The starting design was a 63-residue minibinder that laid two helices against a mostly loop-built surface of its target, ribonuclease T2 from Fusarium. Every structure and binding outcome described here came from computation, with nothing measured.

Target sequence: MASLQVLSLITAATSVVALAGTPNVYAGGRRSSCYDDTAADNTCCYLSPARLLQTQVWDTRPVTGPLDSWTIHGLWPIHNDGSLPTNCDTNRTYTNITQILYHAGAEETIDEMNNLWESPDGDNDKLWQDEWATHGTCFSTLDPACYTNYEVTEEAVPYFKKAVSLFKRLPTYDWLRDVGIIPSYSMLYHLSDIQSALEKQHGSRVSLRCAGQRLQEIGYHFNVTGTLQNGFFTDSGAIGDWGDCPKLVLYEPKGESKKAVFKFETFHPHTAADVEDL

Starting binder sequence: MTKKEKEIIQLVEELINLIMRILGIIEKSKKNGKFDPDDYEEIKVLLKLMDEIAEDIEEIMKE

Co-folded model of the target and the binder:
């Protein structure tokens, strides 16, 4: 009896693996949060707010990551008036983002995030935790109430996957380089030339933020029709007050800058005020 | 060479790059017979950046 049950379990496990081929271990973003898309006010099927931005930073003293690429700050929902909803569910402040993604079989996403989503102080897990808690919890189509048979943390996986996939479609470094805007210790660029180069590629005006004379952050705005996970993204004009960059900006090269004594703050570089080092 | 000495050398190299940019603007102005209005603004920004680097060098030397 026990030996037959053990053999049956082994055979059934082998058969499931063989029949399924190479499926993702966790539902890897396959579970839908939208079951009735005929109601236009169904916030499980139609993202509300329907605007978001992909934010990128130019960190001149990276602990790790590429010297010739911008890196992810976050993926942020934004209201039509330019205000950001934040911290929309304190019960979903997950502290184990790496483990959540590994459990979901998203190891490739983790590898990409470690290269593309860099904290200034090298504690990338803390950056990802803060971005999820502050902004990720505010995407309506990721609300646990939208899921039938919800499994705790499953809604965080598509957030990180979308942030990475969208970032890879926004190669800011290459777009600036293609018009001759490259990092330099001495060449100053007109802000309007930077805006024009990025607007040409994105389709709409982008948000720009500086630390003094130094170009530091870019926000790409989108309208989303449908879900965050599977919706249609269209470019949208920048909204909100990002402060003013000067007319002439320094696009400082990464590496051994004069800020080698730069002190890492406790992380949380998700707002314009936080990025500007209050 | 110490980390402190490497940082000072890099900051001095950055100062040199800013000076060379200013000299390039001056050379252009001599060829044109005038300073463009944008050249005055660029020199002002370059001088501000040089002042920041000088402050950083002074701070490192006090450590």

On the binder's first helix, E14 rested on target Y185, L18 on S186, and R21 on S186 and M187. On the second, V45, L46 and L49 covered target L188, Q213 and L250, while E52 and D56 formed salt bridges with target R214 and K259. Each round edited the best design so far, called the parent.

The first round made E41->D + L49->M. Binder E41 had grazed target L248, and L49 had lain against Q213 and L250. The variant showed a loss in predicted affinity and was dropped. It could not be placed reliably on the target. Aspartate has less reach than glutamate and methionine is more flexible than leucine, so either edit might have loosened the fit.

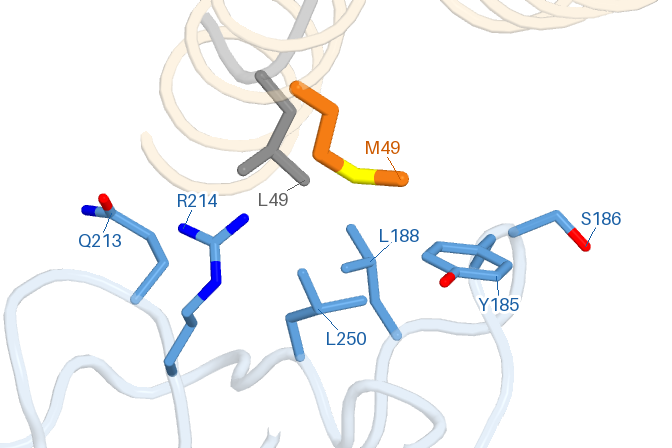
Binder L49->M among target L188, Q213, R214 and L250, with the old side chain gray, the new one orange and target residues blue. Here and below, any dashes link polar atoms that lie close in one sampled model; the text counts only contacts that most of the models share.

Next came E7->W + E14->D. Binder E7 had no lasting contact, whereas E14 leaned on target Y185. Incorporating the pair was predicted to reduce affinity, and the parent stayed. No dependable pose emerged. Aspartate keeps the charge but offers an aromatic ring less carbon to rest on, although the bulky tryptophan could also have been responsible.

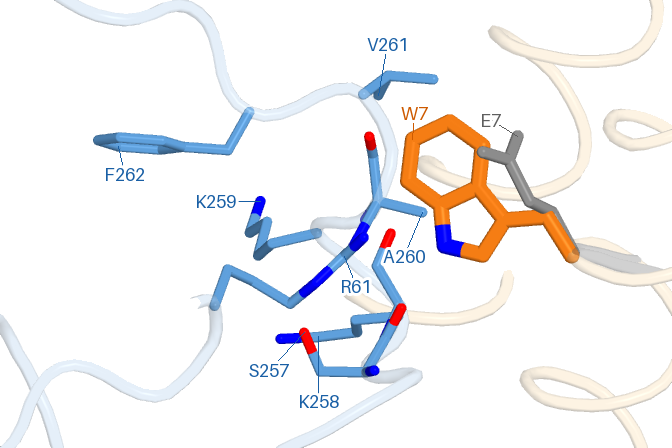
Binder E7->W, drawn on the parent's pose near target R61, S257, K258 and K259.

Round three tested N17->A alone, at a binder position that brushed target Y185 and S186. Modelled binding improved greatly over the parent, and the edit was carried forward. A17 touched the same residues just as lightly, and the salt bridge from binder D56 to target K259 disappeared, so the contacts did not explain the gain. Alanine favors a helix more than asparagine does, and its small size may have let the helix settle against the loop.

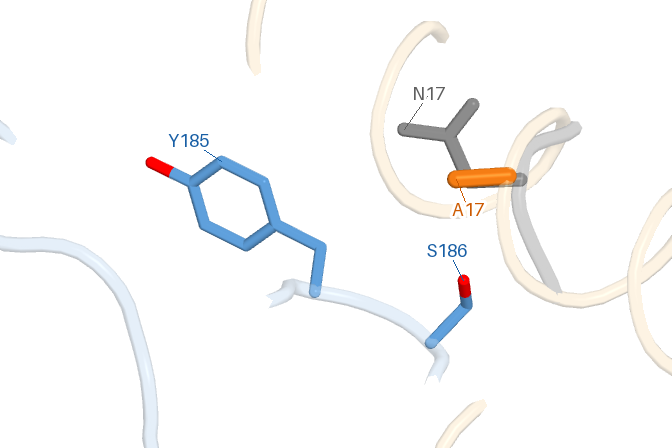
Binder N17->A beside target Y185 and S186.

Round four introduced E13->F + A54->I, at two binder positions without steady contact with the target. The model suggested that this left affinity higher than before, and both edits were kept. Neither new side chain engaged the target. Any benefit was presumably indirect, perhaps through the binder's own packing, and could not be assigned to either edit.

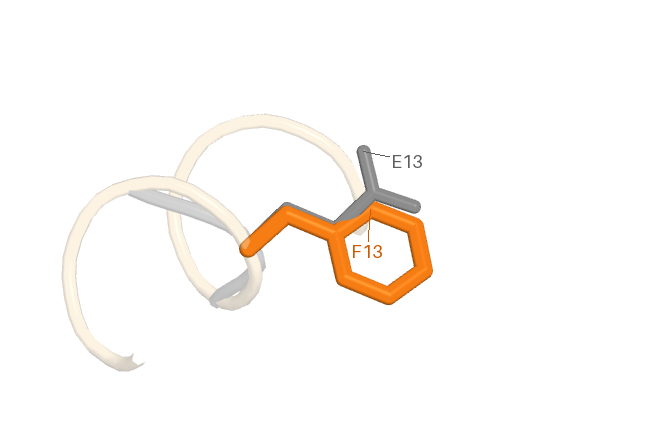
Binder E13->F, with no target residue near enough to draw.

M20->I changed another binder residue that had no regular contact with the target. The predicted consequence for complex formation was essentially no difference, so M20 remained. Isoleucine also stayed clear of the target, and one hydrophobic side chain apparently served about as well as the other.

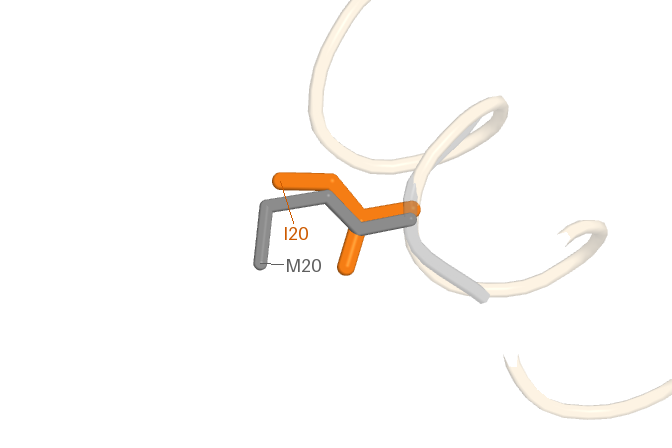
Binder M20->I, with no target residue in drawing range.

Round six combined E7->M + E14->K. In this parent, binder E7 skimmed target R61 and S257, and E14 still lay on Y185. The variant suffered a large loss in predicted affinity and was discarded. Its placement was uncertain. Both shortening E14 and reversing its charge had now accompanied losses, suggesting that glutamate suited the site, but position 7 had changed on both occasions too.

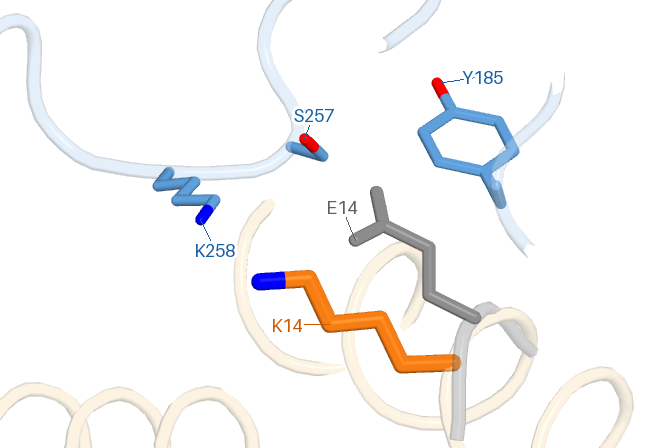
Binder E14->K, drawn on the parent's pose near target Y185, S257 and K258.

In Q10->V + A17->Y, binder Q10 had lightly touched target Y185 and S257, and A17 had just reached S186. Incorporating these edits was expected to reduce affinity sharply, and neither was retained. The model found no convincing arrangement. Given the earlier gain with alanine, tyrosine may have crowded the loop, though valine, a poorer helix former than glutamine, could have contributed.

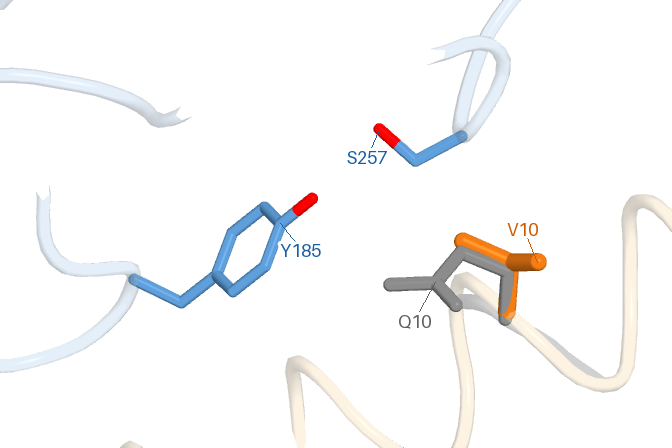
Binder Q10->V, drawn on the parent's pose beside target Y185 and S257.

E52->L replaced the binder glutamate that paired with target R214. Computed binding deteriorated severely against the parent, which was kept. The complex no longer had a trustworthy pose. This single edit pointed to the salt bridge as an anchor, since leucine can neither balance arginine's charge nor accept its hydrogen bonds.

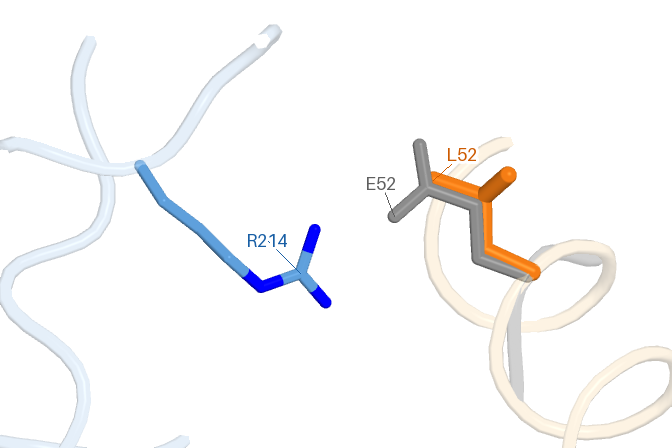
Binder E52->L, drawn on the parent's pose opposite target R214.

Round nine made L18->K + E42->K. Binder L18 had rested on target S186, while E42 had only grazed L188 and L248. The model put affinity far higher than before, and this variant became the parent. K18 kept the S186 contact and added a hydrogen bond to the backbone of target Y185, while K42 settled against L188 and L248. Elsewhere, binder R21 gained a hydrogen bond to target S186, D38 gained one to H190, and L46 came to rest on S186.

Lysine probably suited both sites because its long carbon chain can pack while its amino group reaches a carbonyl or water. The edits arrived together, so they shared the credit.

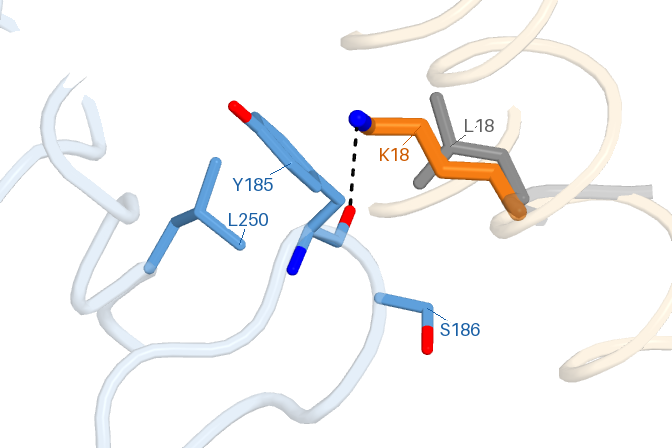
Binder L18->K near target Y185, S186 and L250.

Q10->Y + K18->W followed. By now binder Q10 was hydrogen-bonded to target Y185, and K18 held that residue's backbone while lying on S186. The predicted consequence for complex formation was a large loss, and the pair was set aside. No reliable pose was obtained. The rigid rings may have been unable to reproduce the hydrogen bonds of the slender, flexible side chains they replaced.

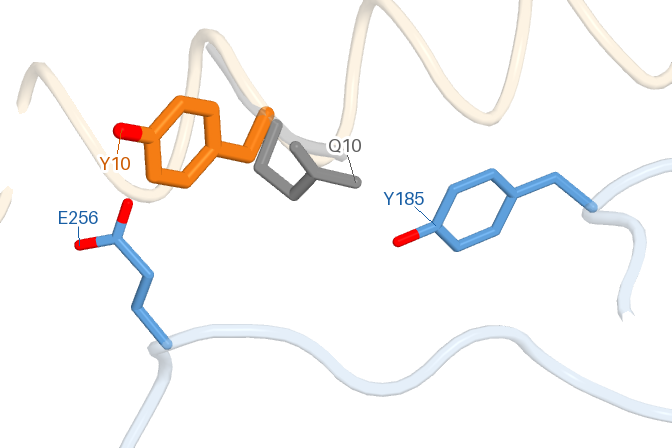
Binder Q10->Y, drawn on the parent's pose near target Y185 and E256.

Round eleven tried E41->D + V45->R. Binder E41 now sat against target L248, and V45 against L188 and Q213. Predicted affinity fell steeply for this variant, leaving the parent in place. Its position on the target was unresolved. Arginine plausibly forced bulk and charge into a snug site, but E41->D had also featured in the first round's loss and could not be cleared.

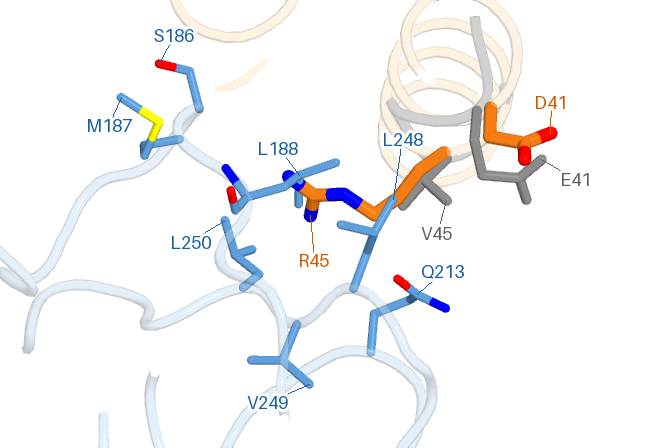
Binder E41->D + V45->R, drawn on the parent's pose near target L188, Q213 and L248.

In E7->H + D56->E, binder E7 had no persistent partner, while D56 had regained its salt bridge to target K259. Incorporating the edits was predicted to leave affinity about unchanged, and they were not adopted. H7 lay against target S257 and hydrogen-bonded to it, while E56 touched K259 without the salt bridge. The changes may have offset each other, or both may have mattered little.

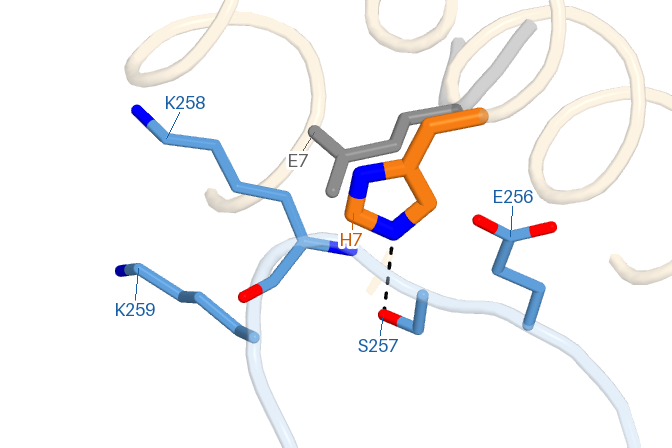
Binder E7->H beside target E256, S257, K258 and K259.

D38->H + K42->D altered the binder's hydrogen bond partner for target H190 and the lysine lying across L188 and L248. Modelled binding deteriorated greatly relative to the parent, and the edits were rejected. The variant lacked a credible pose. A short carboxylate would cover leucines poorly, consistent with the light contact of the original E42, and histidine may also have disrupted the bond to H190.

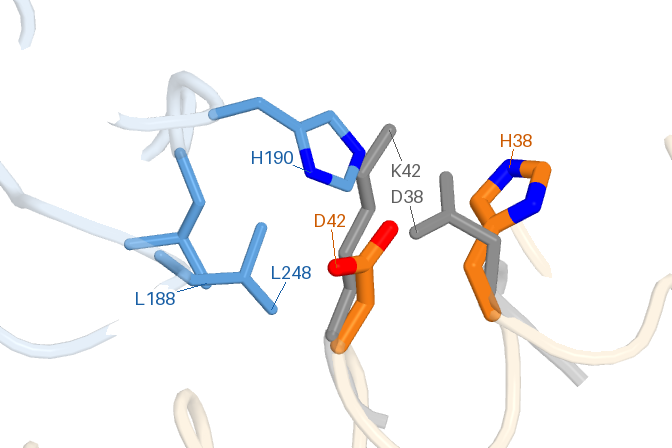
Binder D38->H + K42->D, drawn on the parent's pose near target L188, H190 and L248.

Round fourteen paired L11->Y + D38->A. Binder L11 had no steady partner, and D38 was bonded to target H190. The model suggested lower affinity than before, so the parent stood. Y11 reached target K258, but A38 made no lasting contact and binder K42 slipped off L248. The new packing apparently failed to repay what was lost around H190, although tyrosine may have carried its own cost.

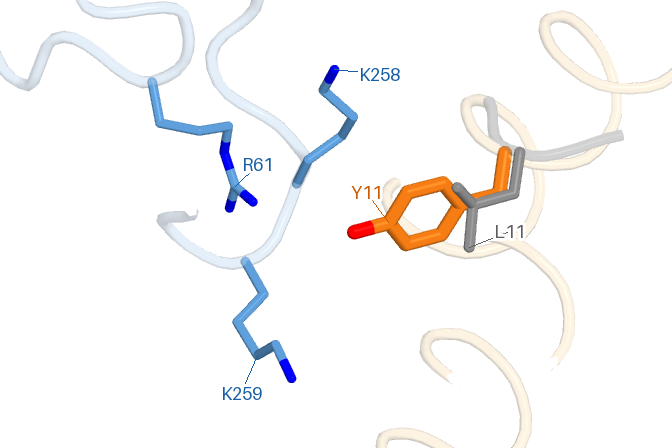
Binder L11->Y near target R61, K258 and K259.

L49->R replaced a binder leucine that rested on target Q213. The predicted consequence for complex formation was a heavy loss, and leucine was retained. The variant could not be positioned with confidence. Arginine would bring positive charge near target R214 and give up leucine's compact shape. A need for that shape would also fit the earlier loss involving methionine.

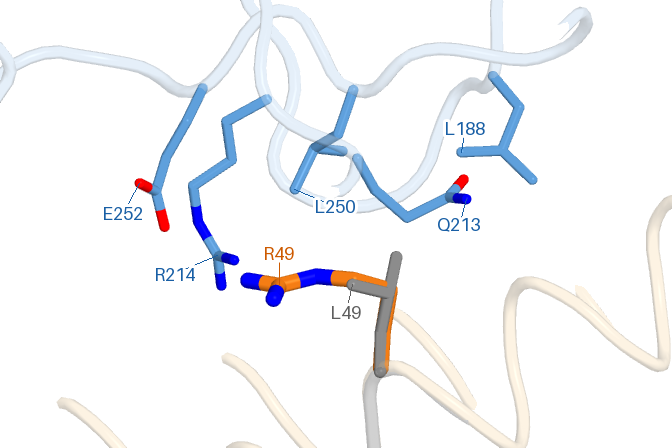
Binder L49->R, drawn on the parent's pose among target L188, Q213, R214, L250 and E252.

The best design overall was therefore the one from round nine, carrying E13->F + N17->A + L18->K + E42->K + A54->I. It was predicted to bind far better than the start, through a confidently modelled interface.

Final binder sequence: MTKKEKEIIQLVFELIAKIMRILGIIEKSKKNGKFDPDDYEKIKVLLKLMDEIIEDIEEIMKE

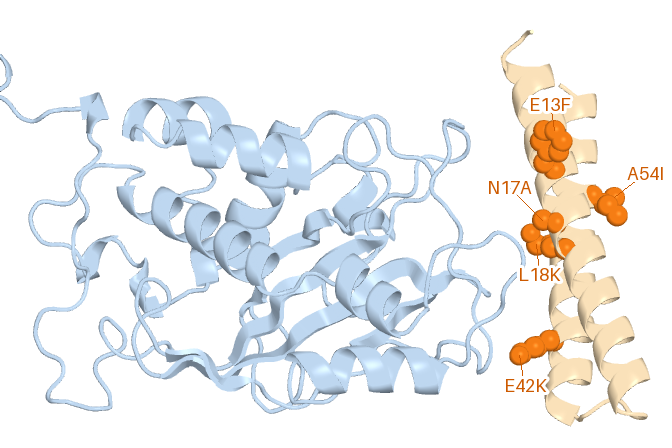
The whole final complex, with the target pale blue, the binder pale orange and side chains that differ from the start as orange spheres.

Against the target's Y185 to M187 loop, the predictions favored long, flexible hydrogen-bonding side chains, namely binder Q10, K18 and R21, with a small alanine at 17. They also favored keeping E14 on Y185, despite its nearness to the like charge of target E252. On the second helix, they favored hydrophobic V45, L46 and L49 over target L188 and Q213, with the long side chains of E41 and K42 on L248. Acidic residues completed the interface: D38 for target H190, D56 for K259 and, best supported by a single edit, E52 for R214.

The predictions argued most directly against removing the charge at binder position 52 or placing arginine at 49. With less certainty, because the edits came in pairs, they also disfavored aromatic rings at 10, 17 and 18, arginine at 45, aspartate at 14, 41 or 42, and replacing D38.